# Reading an antibody interface on a lipocalin-like protein

The target is a lipocalin-like domain-containing protein from an unclassified Mesorhizobium, and the sequence shown may be one domain of it. Lipocalin-like proteins typically fold into a β-barrel, a sheet of strands rolled into a cup.

Target sequence: MSQLKTLLLGSWRMTSWVYEILETGEVLDALGQNPRGIISYSADDRMMVFVLRTDRSTPAALVPTSNEKIALYDSMFAYAGTYSVEHDRIVHHIDMSWNQSWEGTEQVRYLETDGRTLLYRSAPAQNPLDGKDCVHTVRFEKITSTSSH

The binder is the variable part of an antibody, one heavy and one light chain, numbered sequentially along each chain.

Starting binder: VH: EVQLQESGPSLVKPSQTLSLTCSVTGDSNPLNTNSWIRKFPGNKLEYMGYIEYDGLTYYHPSLKSRISITRDTSKNQYYLQLNSVTTEDTATYYCARSNMIYWGQGTSVTVSS VL: DIVLTQSPATLSVTPGDSVSLSCRASQSSLMEYHWYQQKSHESPRLLIKYPNYLLSGIPSRFSGSGSGTDFTLSINSVETEDFGMYFCQQSGSNSITFGGGTKLEIK

Here is the predicted structure of the unmutated complex.
């Protein structure tokens, strides 16, 4: 098990997610200013990620309306898969996703960590919604038990 | 249009503090990173540091003990302070924004007694 | 710290020649390598972000390539406006550094 993989094991709370539009250098929030997200890496080479946009609305009743379902779906993502750790990057191999079209795809992240904080940076890629080339930067803090004995 | 203008003294005495201001117009998005870079005589560039959207700073290790980068987002201004200057700090100083897409014209600073 | 070594230090060419400028990192990092041009009395100009992303407005005769520790800026058919200094820059875990530069000059 690499030293980098050992540092990654456990659960991480997302603290920010921004993306840069490469042509202009403009930086934008991906999911609002304070997104809620957790990413977890296990020793069995499995990972999970679950992310919510900042200001999601609670449905009025137990069963959401069609419009409420659309809003809830569009304001999150979640996937799981395996991961492989290379010298300076991690690859997520997605095999379960809230959007079925993501299954069988890969996500590459360049990273830096000291085991307490984690920075991910994507390769340049087109944003599927507007076709602009972007690089994403995501920051996390390690979730640790505070009740150690 | 995004425009950057450096301002400050052109002459500073050794052991004093160099203070420069970068005034930004045409963009007030706090998420854009502001950087300071200097060019020495002999065409060598040094990345001095930056300030990020959340106010976190990065400083080049060789400058860490004597550099400070700050900002006033209400004025859309970014500041460089370099303490205890020597003649080795003589350079042209640039500010840059939006991940180095936009640059100021630079300001020449001479450190001399 | 990551040291960037650019070679050659000076490259003398005739307009129309094709050239390659080398940047070698002392160790690999986050793949954040960028290329800048600086002409006399001008501010640096970002040409290429990451190894190979050419900004719009930069002539298509410029291209970038490389991975790991070895990166190249190529100019296909140099024009007179291309003479000047070229710098590579990296953003690593410990520092952000520029290479020493390559001067592209007329022969």
């Amino acid at each position: 098990m690499s030293q980098l993989k050992t540092l990654l094991l456990g659960s991480w709370r997302m603290t920010s997610w921004v993306y840069e539009i490469l042509e202009t250098g403009e930086v934008l929030d991906a999911l609002g200013q304070n997104p809620r997200g957790i990413i977890s890496y296990s020793a069995d080479d499995r990972m999970m990620v679950f992310v919510l946009r900042t200001d999601r609305s609670t449905p009025a009743a137990l069963v959401p309306t069609s419009n409420e379902k659309i809003a809830l779906y569009d304001s999150m993502f979640a996937y799981a898969g395996t991961y492989s750790v290379e010298h300076d990057r991690i690859v997520h191999h997605i095999d379960m996703s809230w959007n079925q079209s993501w299954e069988g795809t890969e996500q590459v992240r360049y990273l830096e960590t000291d085991g307490r904080t984690l920075l991910y940076r994507s390769a340049p890629a087109q944003n599927p919604l507007d076709g602009k080339d972007c690089v994403h930067t995501v920051r996390f803090e390690k979730i640790t038990s505070t009740s150690s004995h | 249009e995004v425009q950057l203008q450096e301002s400050g003294p052109s002459l500073v005495k050794p052991s004093q503090t160099l203070s420069l201001t970068c005034s930004v117009t045409g963009d007030s998005n706090p998420l854009n990173t502001n950087s300071w870079i200097r060019k020495f005589p002999g065409n060598k560039l040094e990345y001095m540091g930056y300030i990020e959207y959340d106010g976190l700073t990065y400083y080049h290790p060789s400058l860490k003990s004597r550099i400070s980068i700050t900002r006033d987002t209400s004025k859309n201004q970014y500041y460089l302070q370099l303490n205890s200057v020597t003649t080795e700090d003589t350079a042209t100083y640039y500010c840059a924004r939006s991940n180095m897409i936009y640059w100021g014209q630079g300001t020449s600073v001479t450190v001399s007694s | 710290d990551i040291v960037l070594t650019q070679s050659p230090a000076t490259l003398s060419v005739t307009p129309g020649d094709s050239v390659s400028l080398s940047c070698r990192a002392s160790q690999s990092s986050l793949m954040e390598y960028h290329w800048y041009q600086q002409k006399s009395h001008e501010s640096p100009r970002l040409l290429i972000k990451y190894p190979n992303y050419l900004l719009s407005g930069i002539p298509s005769r410029f291209s970038g390539s490389g991975s790991g520790t070895d990166f190249t800026l190529s100019i296909n058919s140099v024009e007179t406006e291309d003479f000047g200094m070229y710098f590579c820059q990296q953003s690593g875990s410990n520092s952000i550094t520029f290479g020493g530069g390559t001067k592209l000059e007329i022969k």

The starting antibody sits across strands and loops at one edge of the target. Its heavy chain lies over target Glu20 and the stretch from Gly25 to Leu28, with heavy Glu52 reaching target Arg139. Its light chain covers target Leu22, Glu23, Tyr110, Arg121, Pro124 and Val135. The surface is mixed: acidic side chains, two arginines, and greasy patches between them.

Every structure and every binding effect described here was computed, and none was measured. Each step changes the best design so far and is compared with it.

## Step 1: heavy Asn32→Tyr + light Leu30→Pro + light Glu32→Phe

Heavy Asn32, in the first heavy loop, hydrogen-bonds to the backbone of target Val27. In the first light loop, Leu30 packs against target Tyr110 and Leu111, and Glu32 forms a salt bridge with target Arg121. Together the three changes are predicted to be tolerated, with affinity about level, so the best design so far stays as it was. Heavy Tyr32 now lies on target Gly25 and Glu26, light Phe32 still covers Arg121 without the salt bridge, and light Pro30 has little contact. Gains and losses may cancel, but the trio cannot show which change does what.

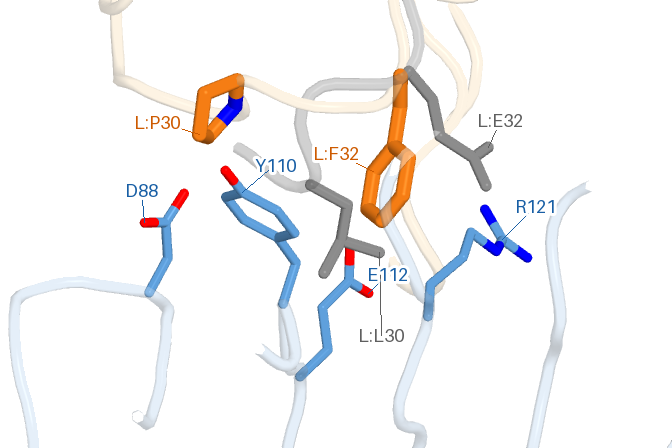
Light Leu30→Pro and light Glu32→Phe near target Asp88, Tyr110, Glu112 and Arg121, with old side chains gray, new ones orange and target residues blue. The close-ups each come from a single predicted structure, whose polar contacts are dashed; the text counts only contacts that most of the models share.

## Step 2: heavy Tyr53→Phe + heavy Ser98→Asp

Heavy Tyr53, in the second heavy loop, hydrogen-bonds to target Ser16; heavy Ser98, in the third, packs on target Gly25. Predicted affinity hardly moves, and the pair is not carried forward. Phe53 has no hydroxyl and makes no lasting contact, while Asp98 only grazes target Thr24 and Gly25. New contacts elsewhere, including a hydrogen bond from heavy Asn99 to the backbone of Gly25, may make up for what is lost.

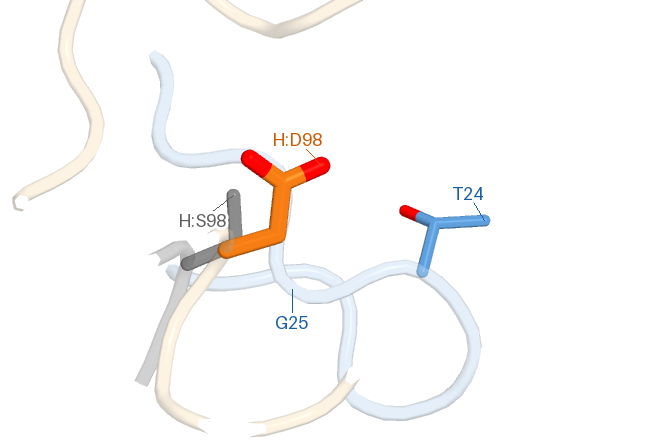
Heavy Ser98→Asp near target Thr24 and Gly25.

## Step 3: heavy Ile101→Ser + light Tyr50→Arg

Heavy Ile101, in the third heavy loop, lies loosely near target Leu22 to Gly25. Light Tyr50, in the second light loop, packs on target Leu22, Pro124 and Val135. The pair is predicted to be severely damaging and is dropped. The model gives no trustworthy placement, so the new contacts cannot be read. One plausible reason is that a charged arginine suits this greasy patch poorly, although the loss cannot be assigned to either change alone.

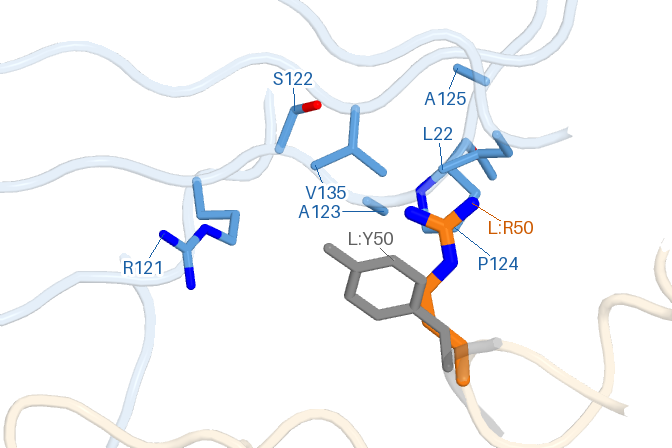
Light Tyr50→Arg near target Leu22, Arg121, Ser122, Ala123, Pro124, Ala125 and Val135.

## Step 4: light Ser29→Asp + light Lys49→Gln + light Leu55→Tyr

Light Ser29 sits at the margin, close to target Asp88. Light Lys49, a framework residue, forms a salt bridge with target Glu20, hydrogen-bonds to the backbone of Leu22 and packs on it. Light Leu55 packs on target Glu23. Predicted affinity falls sharply, and the best design so far is kept. The pose is again too uncertain to interpret. Glutamine has no charge with which to pair with Glu20, a likely contributor, but the three changes were never separated.

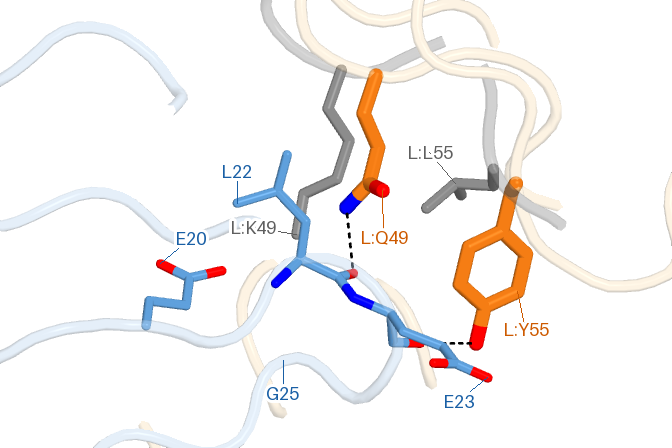
Light Lys49→Gln and light Leu55→Tyr near target Glu20, Leu22, Glu23 and Gly25.

## Step 5: heavy Asn29→Asp + light Tyr53→Asp + light Ser56→Gly

Heavy Asn29 hydrogen-bonds to the backbone of target Val27. Light Tyr53 packs on target Leu22, Glu23 and Asp133 and hydrogen-bonds to both acids. Light Ser56 reaches Glu23 through its backbone and its side chain. This trio is expected to reduce affinity greatly and is set aside. No reliable pose emerges. An aspartate at light 53 would probably repel Glu23 and Asp133, yet the other two changes may share the blame.

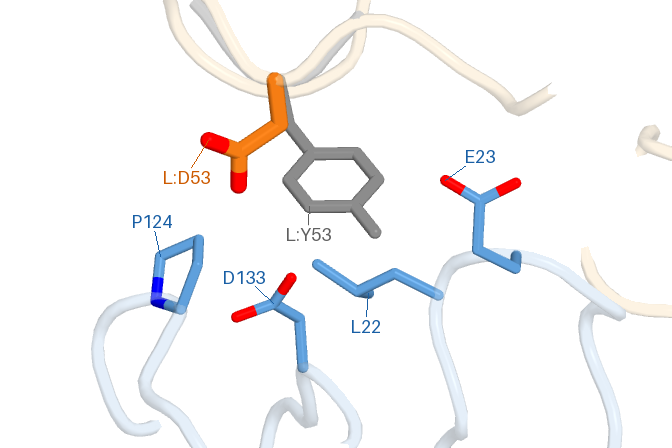
Light Tyr53→Asp near target Leu22, Glu23, Pro124 and Asp133.

## Step 6: heavy Asn29→Met + light Ser93→Tyr

Heavy Asn29 still bonds to the Val27 backbone, and light Ser93, in the third light loop, just approaches target Glu112. Predicted affinity is essentially unchanged, so neither change is kept. Met29 swaps its hydrogen bond for packing on target Glu26. Tyr93 packs on Glu112 and Leu119, and its backbone hydrogen-bonds to Glu112. The added surface may only balance the lost polar contact.

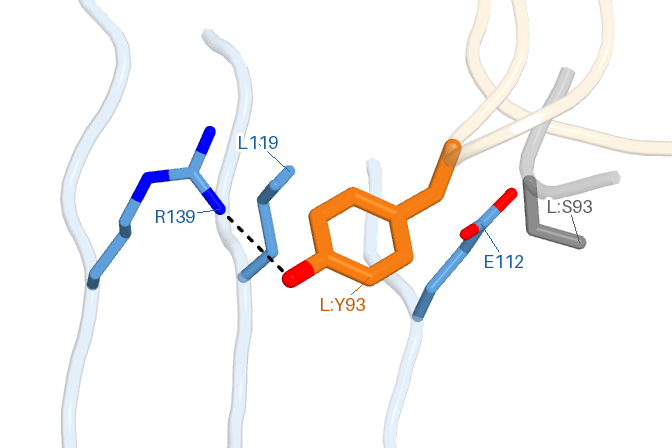
Light Ser93→Tyr near target Glu112, Leu119 and Arg139.

## Step 7: heavy Asn32→Tyr

This change, part of the first step, is now made alone. Heavy Asn32 gives the Val27 backbone a hydrogen bond. The tyrosine is predicted to bind better, and it becomes part of the best design so far. It packs on target Gly25 and Glu26, although neighboring heavy Leu31 loosens from Val27 and Leu28. The broad aromatic ring probably gains more from surface contact than the asparagine gained from its one bond.

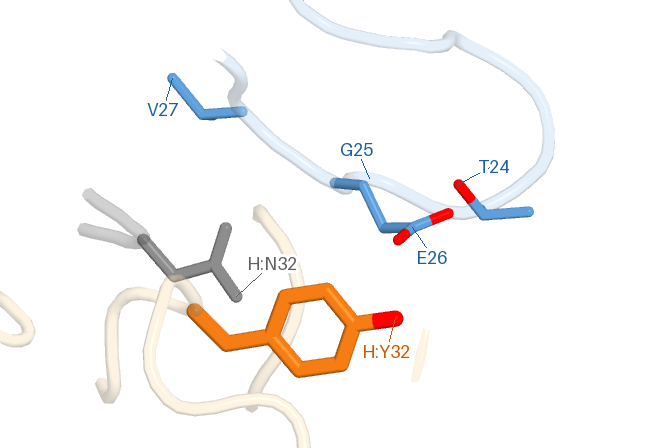
Heavy Asn32→Tyr near target Thr24, Gly25, Glu26 and Val27.

## Step 8: light Glu32→Phe

Light Glu32 holds target Arg121 in a salt bridge. On its own, the change to phenylalanine is predicted to be damaging, and glutamate stays. Phe32 packs on target Tyr110 and Arg121, but the charge pairing is gone, and light Tyr53 loses its hydrogen bond to Asp133. Here the ring does not seem to repay the lost opposite charge.

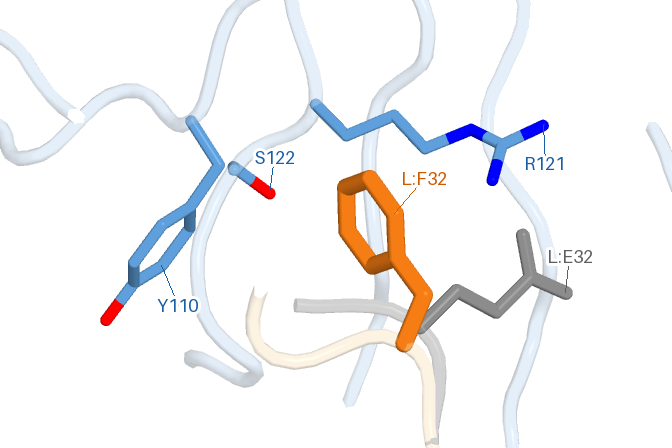
Light Glu32→Phe near target Tyr110, Arg121 and Ser122.

## Step 9: heavy Leu31→Arg + heavy Ser98→Gly

Heavy Leu31 now makes only slight contact with target Val27 and Leu28, while heavy Ser98 packs on Gly25. The pair is predicted to be advantageous and is carried forward. Arg31 forms a salt bridge with target Asp29, packs on Glu26, and hydrogen-bonds to Val27 through both side chain and backbone. Gly98 has little contact. The new opposite-charge pair is the likelier source of the gain, though the two changes were not tested apart.

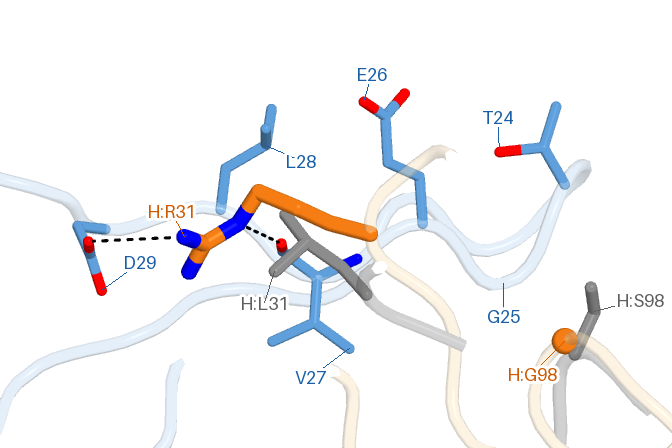
Heavy Leu31→Arg and heavy Ser98→Gly near target Thr24, Gly25, Glu26, Val27, Leu28 and Asp29.

## Step 10: heavy Thr33→Tyr

Heavy Thr33 belongs to the first heavy loop but has no steady contact with the target. Replacing it leaves predicted affinity about where it was, and threonine remains. Tyr33 finds no steady contact either, which fits the flat result.

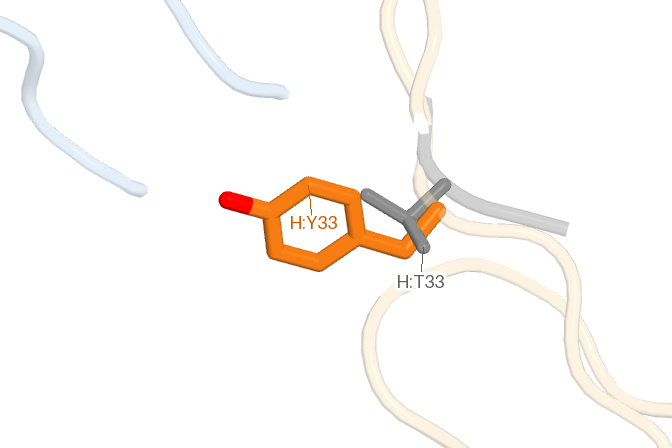
Heavy Thr33→Tyr, with no target residue close enough to be drawn.

## Step 11: heavy Arg31→His + light Met31→Trp

Heavy Arg31 has its salt bridge to target Asp29 and its bonds to Val27; light Met31, in the first light loop, packs on target Tyr110. Predicted affinity is lower with both changed, and both are rejected. His31 keeps the Val27 bonds but loses the salt bridge and the packing on Glu26. Trp31 spreads widely, from Tyr110 to Val135, without rescuing the design. The lost charge pair may matter, but the changes came together.

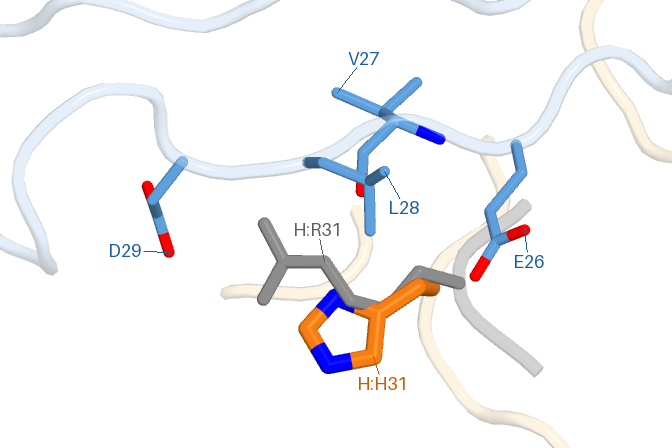
Heavy Arg31→His near target Glu26, Val27, Leu28 and Asp29.

## Step 12: light Glu32→Phe

The change from step 8 is repeated in the newer background, where light Glu32 again pairs with target Arg121. It is once more expected to reduce affinity, and glutamate is retained. Phe32 packs on Tyr110, Arg121 and Ala123, and heavy Glu52 regains a salt bridge with Arg139. Even so, losing the charge pair at Arg121 seems to cost more.

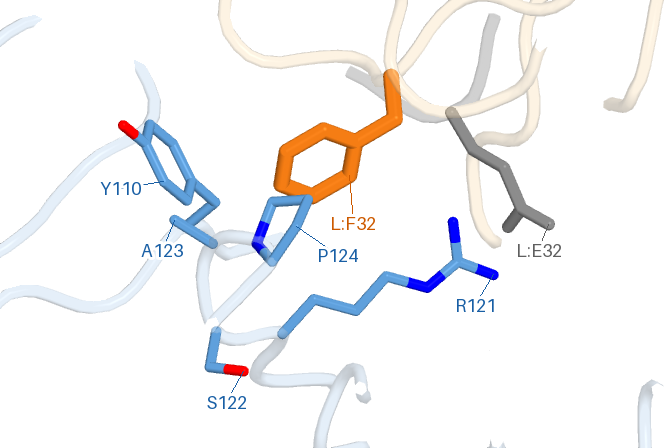
Light Glu32→Phe near target Tyr110, Arg121, Ser122, Ala123 and Pro124.

## Step 13: heavy Arg31→Tyr + heavy Ile101→Asn

Heavy Arg31 bridges to target Asp29, and heavy Ile101 packs on Glu23 and Thr24. The pair is predicted to be tolerated, with no clear change, and the best design so far stands. Tyr31 keeps a backbone-to-backbone bond with Val27 and packs on Leu28. Asn101 hydrogen-bonds to the backbone of Leu22 and Glu23. These contacts may offset the missing salt bridge.

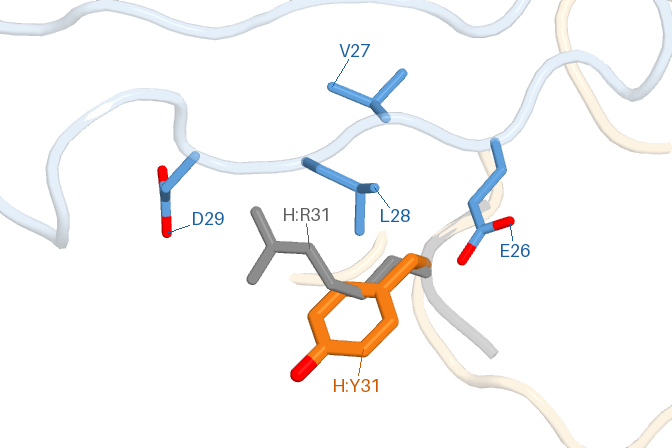
Heavy Arg31→Tyr near target Glu26, Val27, Leu28 and Asp29.

## Step 14: light Leu55→Tyr + light Ser56→His + light Ser91→Asp

Light Leu55 packs on target Glu23, light Ser56 hydrogen-bonds to it twice over, and light Ser91 lies near Arg121. As a set, the changes are predicted to bind worse and go no further. Tyr55 gains a hydrogen bond to the Glu23 backbone, but His56 has no steady contact and Asp91 adds little. Losing the compact serine's bonds is a probable factor, not an isolated one.

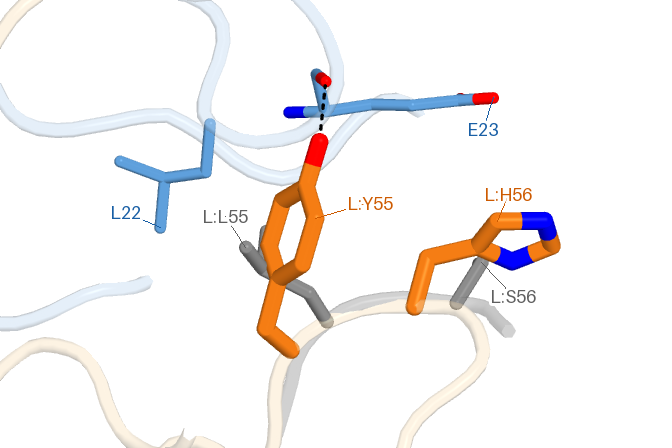
Light Leu55→Tyr and light Ser56→His near target Leu22 and Glu23.

## Step 15: light Met31→Leu

Light Met31 packs on target Tyr110. Predicted affinity stays level with leucine in its place, and methionine is kept. Leu31 touches Tyr110 and Ala123. The two side chains are similar in size and greasiness, which probably explains the small effect.

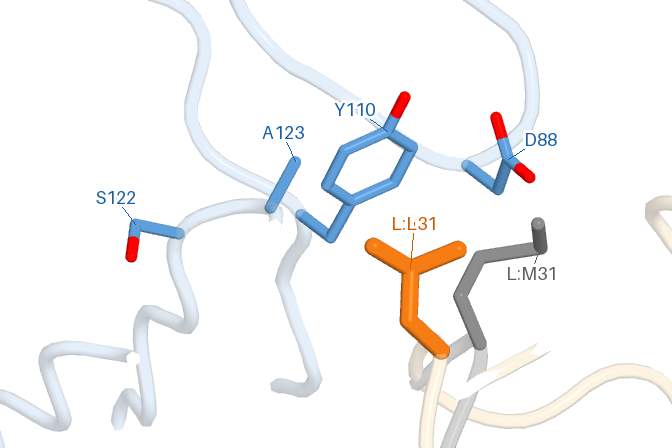
Light Met31→Leu near target Asp88, Tyr110, Ser122 and Ala123.

## Step 16: heavy Gly98→Arg + light Tyr53→Asp

Heavy Gly98 lies near target Thr24 and Gly25 with little contact. Light Tyr53 packs on Leu22, Glu23, Pro124 and Asp133 and hydrogen-bonds to both acids. The pair is predicted to be severely damaging and is discarded. Its pose cannot be trusted. Placing an acid beside Glu23 and Asp133 is again a likely problem, while the bulky arginine may add its own.

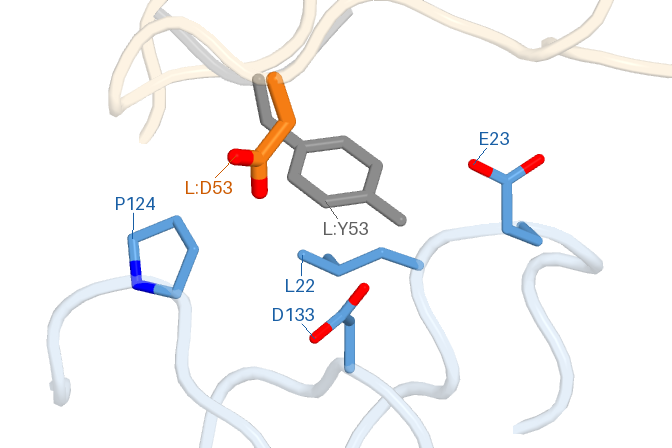
Light Tyr53→Asp near target Leu22, Glu23, Pro124 and Asp133.

## Step 17: light Leu30→Asp + light Glu32→Phe + light Gly92→Lys

Light Leu30 packs on target Leu111, Glu112, Leu119 and Arg121; light Glu32 pairs with Arg121; and light Gly92, in the third light loop, only skirts Glu112. The trio is expected to enhance affinity and becomes the best design so far. Lys92 forms a salt bridge with target Asp88, and its backbone hydrogen-bonds to Arg121. Phe32 packs on Tyr110 and Arg121. Asp30 packs on Tyr110 but sits uncomfortably near Asp88. The new lysine pairing may pay for the lost one, though no single change can claim the gain.

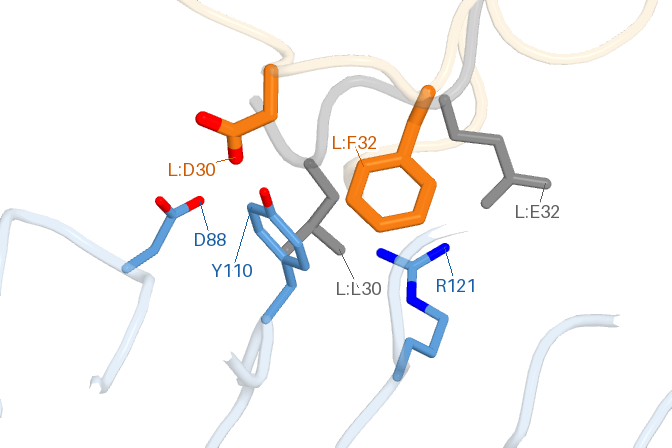
Light Leu30→Asp and light Glu32→Phe near target Asp88, Tyr110 and Arg121.

## The final design

The best design overall is the one from step 17. It combines heavy Leu31→Arg, Asn32→Tyr and Ser98→Gly with light Leu30→Asp, Glu32→Phe and Gly92→Lys. Its predicted affinity is much higher than the starting antibody's, and its modelled interface is confident.

Final binder: VH: EVQLQESGPSLVKPSQTLSLTCSVTGDSNPRYTNSWIRKFPGNKLEYMGYIEYDGLTYYHPSLKSRISITRDTSKNQYYLQLNSVTTEDTATYYCARGNMIYWGQGTSVTVSS VL: DIVLTQSPATLSVTPGDSVSLSCRASQSSDMFYHWYQQKSHESPRLLIKYPNYLLSGIPSRFSGSGSGTDFTLSINSVETEDFGMYFCQQSKSNSITFGGGTKLEIK

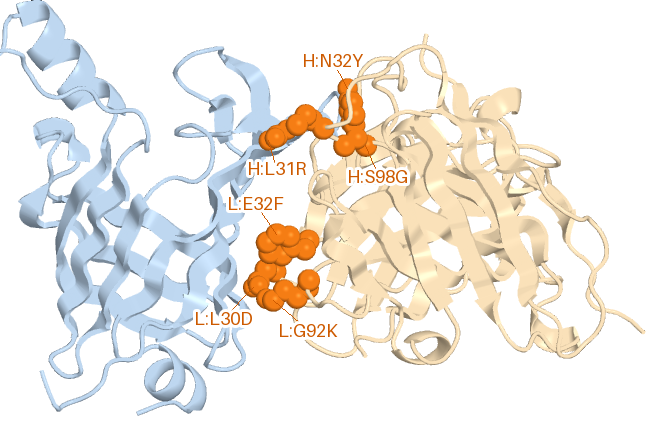
The whole final complex, with the target pale blue, the binder pale orange and the side chains that differ from the start as orange spheres.

## What this target wants from a binder

On the heavy side, the predictions favor a broad aromatic at position 32, over target Gly25 and Glu26; this is the clearest lesson, because the change was tested alone. Position 31 suits a residue that bonds to Val27, with arginine adding a salt bridge to Asp29, although tyrosine was tolerated alongside another change. Position 98 looks best kept small.

On the light side, the predictions favor keeping Tyr50 on the greasy patch of Leu22, Pro124 and Val135, Lys49 opposite Glu20, and Ser56 against Glu23. Each was changed only in company, so the support is suggestive. Tyr53 belongs beside Glu23 and Asp133; aspartate there accompanied a large predicted loss both times. Position 31 accepts methionine or leucine.

Light position 32 depends on its surroundings. Phenylalanine alone lowered predicted affinity twice, yet it belongs to the final trio, where Lys92 pairs with Asp88. What to avoid is an acid facing the target's acids, a charge on its greasy patch, or a salt bridge given up with nothing in return. Extra contact area alone is no guarantee of a better prediction.